The target is a T6SS immunity protein Tdi1 domain-containing protein from Flavobacteriaceae.

Target sequence: MNIVELINDSWGWKNIIAEEVLKINDFGNILFRSTEGFFYRICPEELYLEKVANDTQEFSILLENREFIEDWNMDNLVVLAKKKFGNLKEGECYCLKYPAVIGGEYNFDNLGKISLTGLISFSGDVSNQIKDVKDGEKVELKIINTP
Starting binder, a minibinder of 79 residues: MIRVRILLRLGGKEIDFSEEVDLSDPNLPEDMISALIESAEEQLGSELDEEDLEEIEEIVDAFMNMPEMLHDNIRITPV

Predicted complex (target, then binder):
């Protein structure tokens, strides 16, 4: 499946249309350019899609920013994930078993592994479900095993 | 702590399980399986057969890595 199409299917509720994927990290974070020429980051573990640059020049500056790149690389978590699962195969990424927004911790026990396509779909749908939940509000995780 | 609610159909009956859980608890999978079985047997009034036990284990296994769950089966709402 085309990753751009999947982003638009799963995150289309943000009213942002992805045109080109530019970078993907080991935790399925994605940097993409929209049809309007803006640059965005999808962060599956924090369940957000947010603008990071308004044009190519700002984006180029962002990629040279040490603090951004350290946050993007997630080296400490990648080291732990490699220890737990080994190296990624094609199409795989590491993840949090429970996203941070719902109380998942950034630690060894909460590390998982999944397909990139699965993570994009999950994060887009769940982000849509909780888009109106305010910080500090308690949530219920409801699992429905079909009738 | 997060509140987890599982709705499933076993033996022709709807089972509604709800419990607050600690996502950092290393025993969570085993404790959740035991609690769900106990609740299901109480609601059904009988012991679960092997097929129902396997279904409960599969549901809890899927919950233990949320991104693997199909998003149609997950609802997250304010309490």
């Amino acid at each position: 499946m085309n990753i751009v199409e999947l982003i638009n299917d799963s995150w289309g509720w943000k009213n942002i249309i992805a045109e080109e994927v530019l970078k993907i990290n080991d935790f399925g974070n994605i940097l993409f350019r929209s049809t309007e020429g803006f640059f965005y980051r999808i962060c599956p573990e924090e369940l957000y899609l947010e603008k990071v640059a308004n044009d190519t020049q700002e984006f180029s500056i962002l990629l040279e920013n040490r603090e951004f790149i350290e946050d993007w690389n997630m080296d400490n978590l990648v080291v732990l994930a490699k220890k737990k699962f080994g190296n990624l195969k094609e199409g795989e990424c590491y993840c949090l078993k429970y996203p941070a927004v719902i109380g998942g911790e950034y630690n060894f026990d909460n590390l998982g592994k999944i397909s990139l396509t699965g993570l994009i779909s999950f994060s887009g749908d769940v982000s849509n479900q909780i888009k109106d939940v305010k910080d500090g509000e308690k949530v219920e995780l409801k699992i429905i095993n079909t009738p | 702590m997060i509140r987890v609610r599982i709705l499933l159909r076993l033996g022709g009956k709807e089972i509604d399980f709800s419990e607050e859980v600690d996502l950092s608890d290393p025993n969570l999978p085993e404790d959740m399986i035991s609690a769900l079985i106990e609740s299901a047997e109480e609601q059904l009034g009988s012991e679960l057969d092997e097929e129902d036990l396997e279904e409960i284990e599969e549901i809890v296994d899927a919950f233990m890595n949320m991104p693997e769950m199909l998003h149609d089966n997950i609802r997250i709402t304010p309490v």

Every structure and every effect described here was computed by a model, and none has been tested at the bench.

## Candidate 1: I2M + R3H

The starting design served as the first current lead. Both mutations fell on the binder's first strand. Ile2 rested against the target's Ile102 and Val139. Its neighbor Arg3 lay along Glu140, formed a salt bridge with it, and paired backbone to backbone with Leu141.

What I2M + R3H did to binding, relative to the current lead, was predicted to be a reduction. The model could not place the altered complex reliably, so no new contacts can be described. A likely contributor is the loss of arginine's full positive charge opposite Glu140, since histidine is often neutral. The starting design remained the lead.

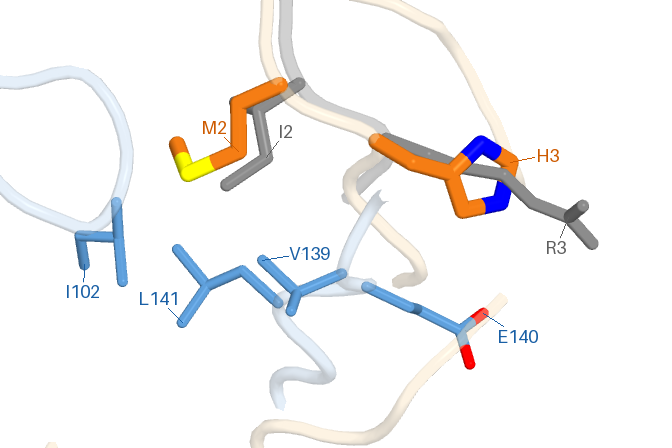
Close-up of I2M + R3H, with the old side chains in gray, the new ones in orange and the target's Ile102, Val139, Glu140 and Leu141 in blue. Only one of the repeated predictions is pictured each time, with dashes for its possible hydrogen bonds; a bond that most other predictions lack is treated as absent in the text.

## Candidate 2: L7D + F63T

Leu7, on the first strand, lay against the target's Lys142, while its backbone paired with Ile143 and Asn145. Phe63, near the end of the binder's second helix, covered Tyr98, Leu141 and Ile143. The mutations put a charged side chain at the first position and a small, polar one at the second.

Following L7D + F63T, the target was predicted to be bound worse than by the current lead. The modelled pose was again too uncertain to read contacts from. Exchanging the large aromatic Phe63 for threonine probably gave up nonpolar contact, although the pair cannot be separated. The starting design was kept.

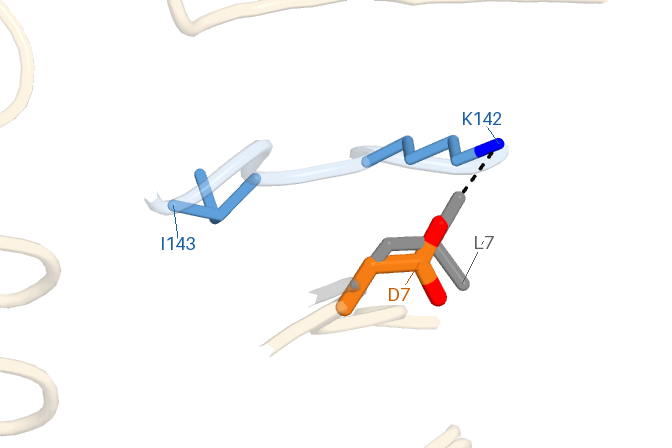
Close-up of L7D beside the target's Lys142 and Ile143.

## Candidate 3: I59F + T77M

Ile59, on the second helix, touched the target's Asn145. Thr77, on the binder's third strand, took part through its backbone, which paired with that of Glu140. Both replacements were larger nonpolar side chains.

This candidate's entry would read: predicted to bind the target less tightly than the current lead. No trustworthy arrangement of the new side chains emerged, so the contacts offer no explanation. Extra bulk may have fitted poorly at one or both positions, but that is only an inference. The starting design stayed in place.

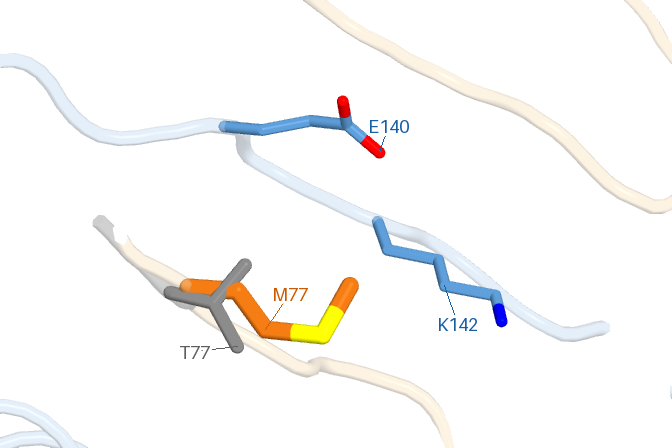
Close-up of T77M beside the target's Glu140 and Lys142.

## Candidate 4: S24N + V79I

Ser24, in a loop, made only slight contact with the target's Glu105. Val79, the binder's last residue, lay against Lys138, Val139 and Glu140, and its backbone paired with that of Lys138. The first mutation enlarged a polar side chain, and the second added one carbon to a nonpolar one.

S24N + V79I, placed in the current lead, was predicted to shift binding favorably. Asn24 now hydrogen-bonded to Glu105 and rested against it, while Ile79 kept all of valine's contacts. Leu7 also gained contact with Ile144. The longer polar side chain at position 24 plausibly helped, but the two mutations were not tested apart. Both were carried forward in the new lead.

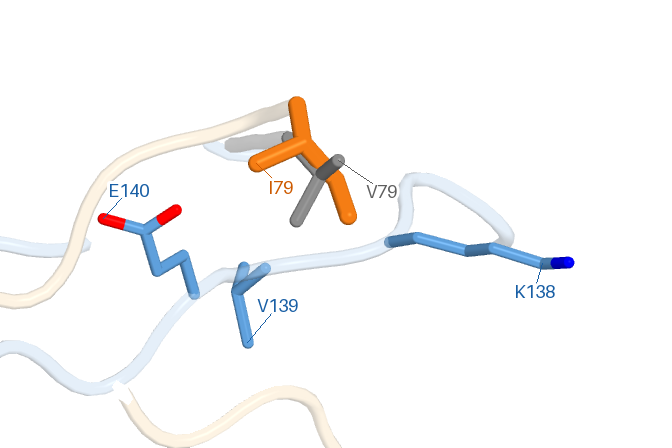
Close-up of V79I beside the target's Lys138, Val139 and Glu140.

## Candidate 5: F63M + M66L

Phe63 still covered the target's Tyr98, Leu141 and Ile143. Met66, in the loop after the second helix, reached Tyr98, Pro99, Ile102, Phe122 and Leu141, and its backbone paired with that of Lys97. Both mutations kept the side chains nonpolar while changing their shape.

The predicted call for F63M + M66L was enhanced binding. Met63 kept its contact with Ile143 and gained a hydrogen bond from its backbone to Tyr98. Leu66 kept the pairing with Lys97 and its contacts with Tyr98, Phe122 and Leu141. His71 gained a hydrogen bond to Asp125, whereas Ile6 and Leu7 lost some packing. Because several contacts disappeared, the contact list alone does not account for the gain. Both mutations entered the current lead.

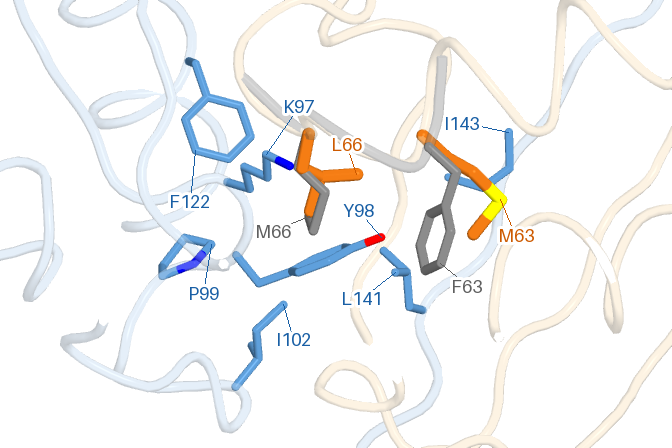
Close-up of F63M + M66L among the target's Lys97, Tyr98, Pro99, Ile102, Phe122, Leu141 and Ile143.

## Candidate 6: M64Y + E68Y

Met64, at the end of the second helix, only grazed the target's Lys97 and Tyr98. Glu68, in the following loop, lay against Ile114. Each was replaced by tyrosine, a large aromatic side chain with a polar hydroxyl group.

The M64Y + E68Y form of the binder was predicted to grip the target far less tightly. Yet Tyr64 settled against Tyr98 and formed a backbone hydrogen bond to it, and the Tyr68 side chain hydrogen-bonded to the backbone of Lys113 while touching Lys113 and Ile114. Contacts from Leu23 to Ile102 and from Asn65 to Lys97 were lost. On balance the contacts do not explain so large a drop. The lead from candidate 5 was retained.

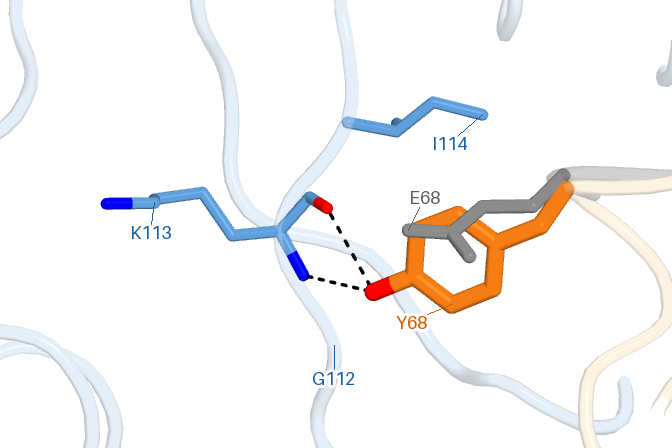
Close-up of E68Y beside the target's Gly112, Lys113 and Ile114.

## Candidate 7: M64W + I79D

Met64 was altered again, this time to tryptophan. At the chain's end, Ile79 touched the target's Lys138, Val139 and Glu140 and paired through its backbone with Lys138. Its replacement, aspartate, is shorter and negatively charged.

What M64W + I79D did to binding, relative to the current lead, was predicted to be a large reduction. Trp64 made contact with Tyr98. Asp79 kept the backbone pairing and still touched Lys138 and Val139, but its charge now sat close to that of Glu140. Repulsion between these like charges is a plausible part of the loss, though Trp64 may share the blame. The current lead did not change.

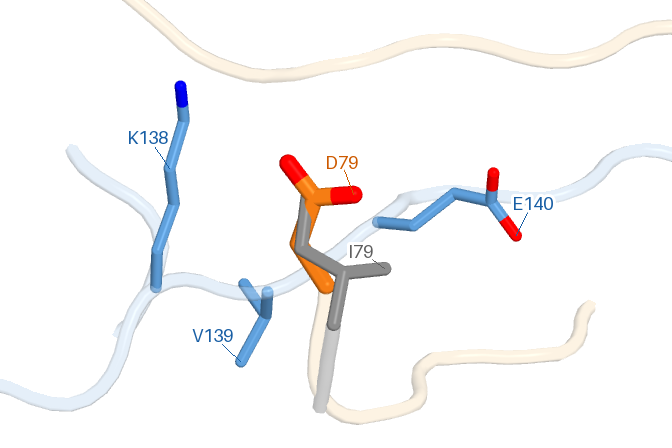
Close-up of I79D beside the target's Lys138, Val139 and Glu140.

## Candidate 8: I6N + P78D

Ile6, on the first strand, made only light contact with the target's Ile143 in the current lead. Pro78, at the end of the third strand, rested against Val133. Both nonpolar side chains gave way to polar ones, and aspartate also brought a negative charge.

Following I6N + P78D, the target was predicted to be bound much worse than by the current lead. Asn6 touched Ile143 as lightly as before. Asp78 kept only faint contact with Val133, Lys138, Val139 and Glu140. Nearby, Leu7 lost its backbone pairing with Asn145, while Ile2, Leu7 and Leu8 each picked up a new contact. Losing the nonpolar contact with Val133 may have contributed. The lead stood.

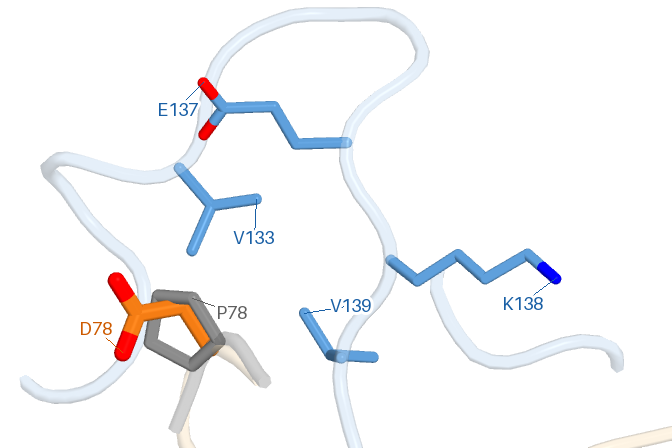
Close-up of P78D beside the target's Val133, Glu137, Lys138 and Val139.

## Candidate 9: R3M + P67V

Arg3 still held its salt bridge with the target's Glu140 and its backbone pairing with Leu141. Pro67, in the loop after the second helix, touched Lys97, Leu119 and Phe122. Methionine removed the charge at position 3, and valine replaced the rigid ring at position 67.

R3M + P67V was entered as predicted to bind the target far less tightly than the current lead. Met3 still touched Glu140 and kept the backbone pairing, but the salt bridge was gone. Val67 gained backbone pairing with Lys97 and contact with Ile114, but lost Leu119. His71 let go of Ser121 and Asp125. The missing salt bridge is a reasonable partial cause. Neither mutation was carried forward.

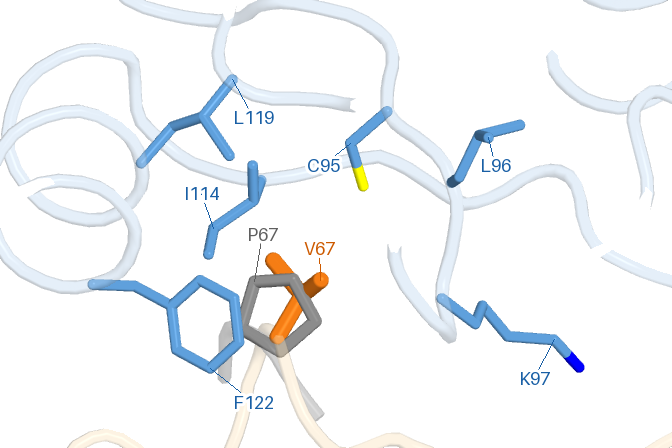
Close-up of P67V among the target's Cys95, Leu96, Lys97, Ile114, Leu119 and Phe122.

## Candidate 10: E68R + T77P

Glu68 lay against the target's Ile114, and Thr77 paired through its backbone with Glu140. The mutations reversed the charge at position 68 and placed a proline in the third strand.

E68R + T77P, placed in the current lead, was predicted to leave binding about where it was. The Arg68 side chain hydrogen-bonded to the backbone of Lys113 and kept its contact with Ile114. Pro77 retained the pairing with Glu140 and also touched it. Ile2, Leu8 and Ile76 each lost a contact, while Leu7 regained Lys142. These gains and losses may have offset one another. With no predicted advantage, the pair was not adopted.

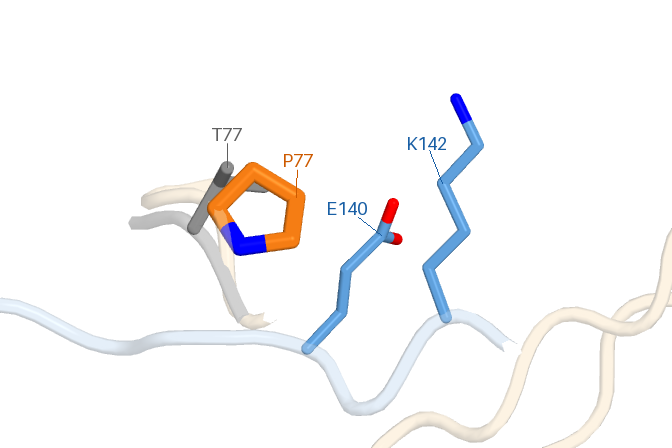
Close-up of T77P beside the target's Glu140 and Lys142.

## Candidate 11: L8A + L66A

Leu8, on the first strand, rested against the target's Asn145. Leu66 touched Tyr98, Phe122 and Leu141, with its backbone paired to Lys97. Both leucines were cut back to alanine.

The predicted call was a large reduction in binding. Ala8 scarcely reached Asn145, and Ala66 kept only a trace of contact with Lys97, losing the backbone pairing as well. Too little nonpolar surface at position 66 is the likeliest reason, although Leu8 was shortened at the same time. The current lead was unchanged.

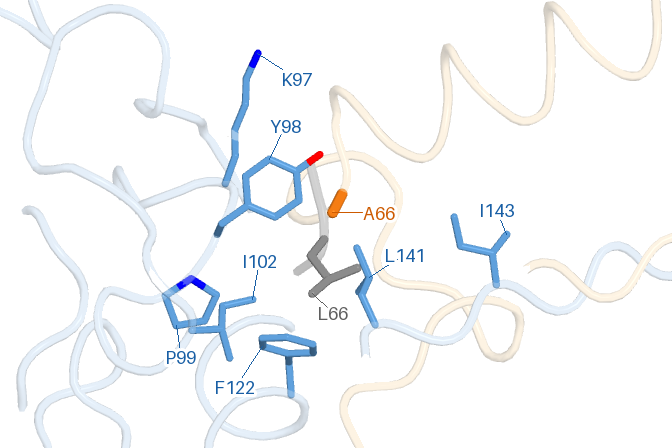
Close-up of L66A among the target's Lys97, Tyr98, Pro99, Ile102, Phe122, Leu141 and Ile143.

## Candidate 12: V4Q + I76S

Val4, on the first strand, touched the target's Leu141. Ile76, on the third, nestled among Ile130, Val139 and Leu141, and its backbone hydrogen-bonded to Gln129. Polar side chains replaced both.

The V4Q + I76S form was predicted to grip the target far less tightly. Its pose was too poorly defined to show new contacts. Putting polar groups against nonpolar target residues would be expected to cost binding, but how much each mutation contributed is unknown. The lead was kept.

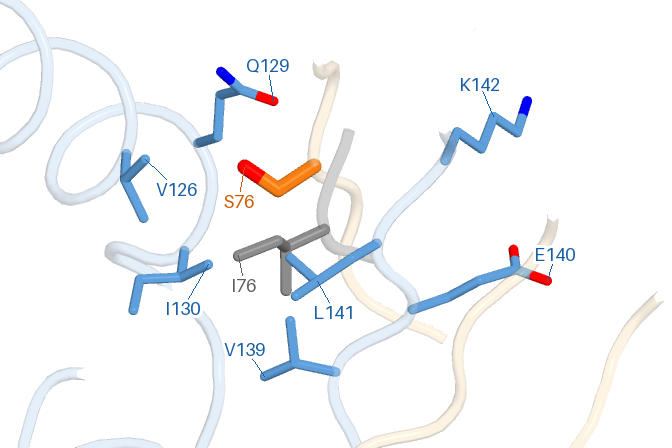
Close-up of I76S among the target's Val126, Gln129, Ile130, Val139, Glu140, Leu141 and Lys142.

## Candidate 13: L66F + I76S

I76S appeared again with a different partner. Ile76 had the same nonpolar neighbors on the target, while Leu66 still touched Tyr98, Phe122 and Leu141. Phenylalanine made position 66 larger and aromatic.

What L66F + I76S did to binding, relative to the current lead, was predicted to be another large reduction. Once more, the model settled on no dependable pose. The loss of nonpolar contact at position 76 could account for part of it, and the effect of Phe66 cannot be isolated. The current lead remained.

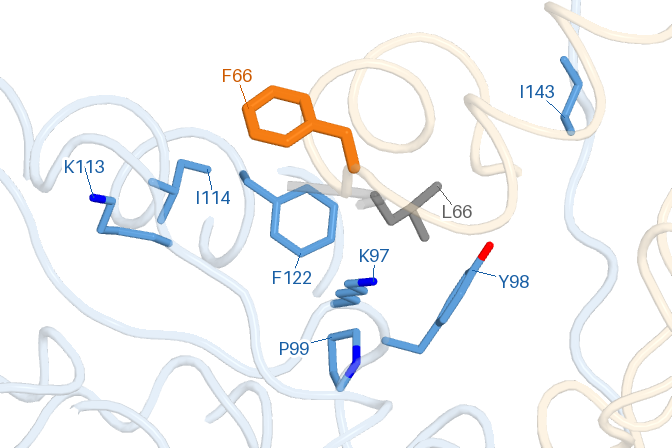
Close-up of L66F among the target's Lys97, Tyr98, Pro99, Lys113, Ile114, Phe122 and Ile143.

## Candidate 14: E55M + R75K

Glu55, on the second helix, hydrogen-bonded to the target's Asn145. Arg75, on the third strand, lay against Lys142 and paired with it through the backbone. Methionine removed a charge, whereas lysine preserved one.

Following E55M + R75K, the target was predicted to be bound about as well as by the current lead. Met55 had no lasting contact with the target. Lys75 kept the pairing and the contact with Lys142, and added one with Ile144. The conserved positive charge and backbone pairing at position 75 may explain why so little changed. The mutations were not carried forward.

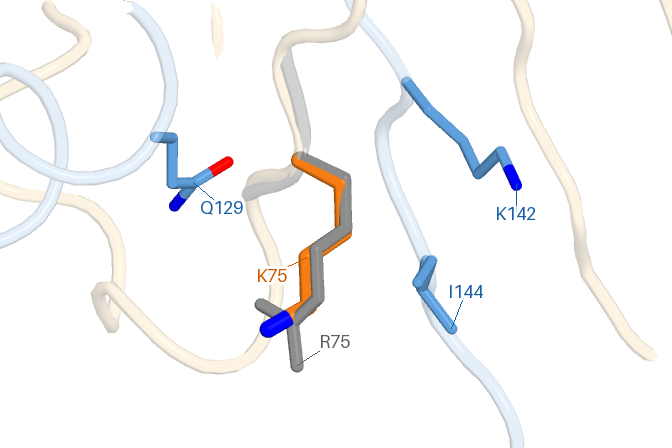
Close-up of R75K beside the target's Gln129, Lys142 and Ile144.

## Candidate 15: L8T + P67L

Leu8 rested against the target's Asn145, and Pro67 against Lys97, Leu119 and Phe122. Threonine made position 8 smaller and more polar, while leucine gave position 67 a longer, more flexible side chain.

L8T + P67L was entered as predicted to bind the target far less tightly than the current lead. The complex could not be modelled with confidence, so the contacts cannot say why. Reduced nonpolar surface at position 8 is one possibility. The lead was again retained.

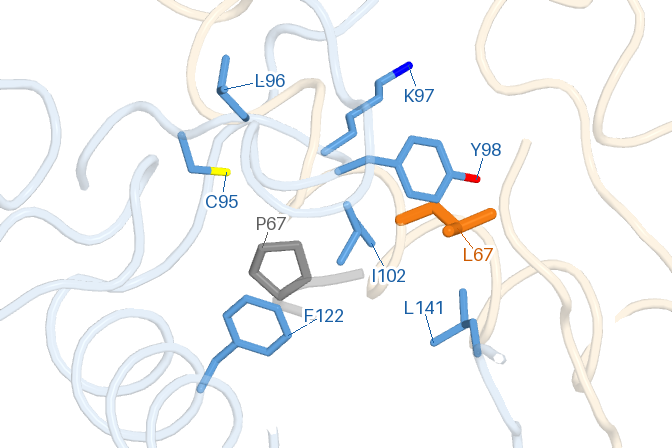
P67L laid onto the earlier design's pose, near the target's Cys95, Leu96, Lys97, Tyr98, Ile102, Phe122 and Leu141.

## Candidate 16: M64Q + L70E

Met64 only grazed the target's Lys97 and Tyr98, and Leu70, in the loop beyond it, had no lasting contact with the target. The mutations made the first position polar and the second negatively charged.

M64Q + L70E, placed in the current lead, was predicted to shift binding favorably. Gln64 touched the same two residues just as lightly, and Glu70 still made no steady contact. The contacts therefore do not explain the gain. Polar side chains may simply suit positions that bury little against the target. Both mutations were adopted.

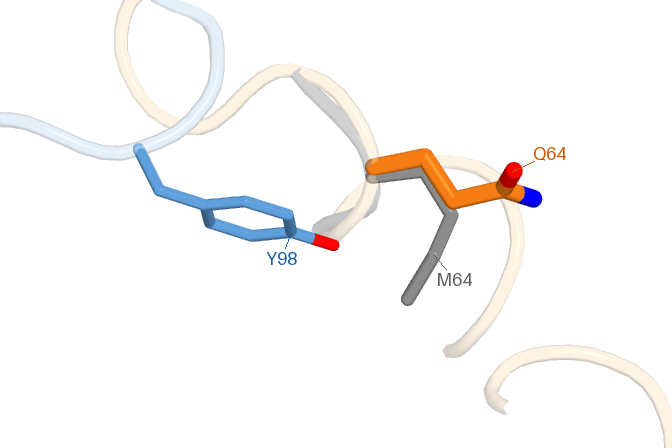
Close-up of M64Q beside the target's Tyr98.

## The final design

The best design overall was the lead from candidate 16, which combined S24N, V79I, F63M, M66L, M64Q and L70E. It was predicted to bind far better than the starting design, and its modelled interface was confident.

Final binder sequence: MIRVRILLRLGGKEIDFSEEVDLNDPNLPEDMISALIESAEEQLGSELDEEDLEEIEEIVDAMQNLPEMEHDNIRITPI

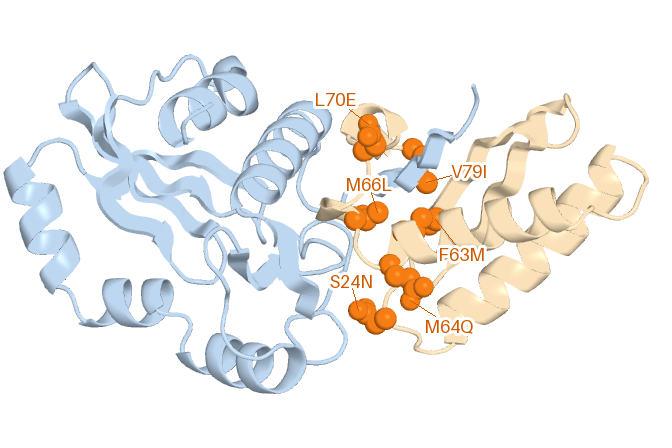
The whole final complex, with the target in pale blue, the binder in pale orange and the side chains that differ from the start as orange spheres.

## What this target wants from a binder

The predictions favor a binder whose first and third strands pair with the target's backbone between Lys138 and Asn145. Position 3 seems to want arginine opposite Glu140: histidine and methionine both accompanied losses, though never alone. Position 76 favors a large nonpolar side chain facing Ile130, Val139 and Leu141, since serine appeared in two heavy losses with different partners. Position 79 favors valine or, in the better design, isoleucine, and aspartate near Glu140 is best avoided.

Around Tyr98, Phe122 and Leu141, leucine is the favored choice at position 66; alanine and phenylalanine both appeared in losing pairs. Methionine at 63 belonged to a winning pair, threonine to a losing one. Proline is the safer choice at 67 and 78, and leucine at 8, with the same caution about paired mutations. Asparagine at 24 offers a polar partner for Glu105.

Some positions look more forgiving. Arginine at 68, proline at 77, methionine at 55 and lysine at 75 came in pairs that changed little. Where contact is slight, as at position 64, the predictions favor polar glutamine over tyrosine or tryptophan. More contacts did not always mean stronger predicted binding.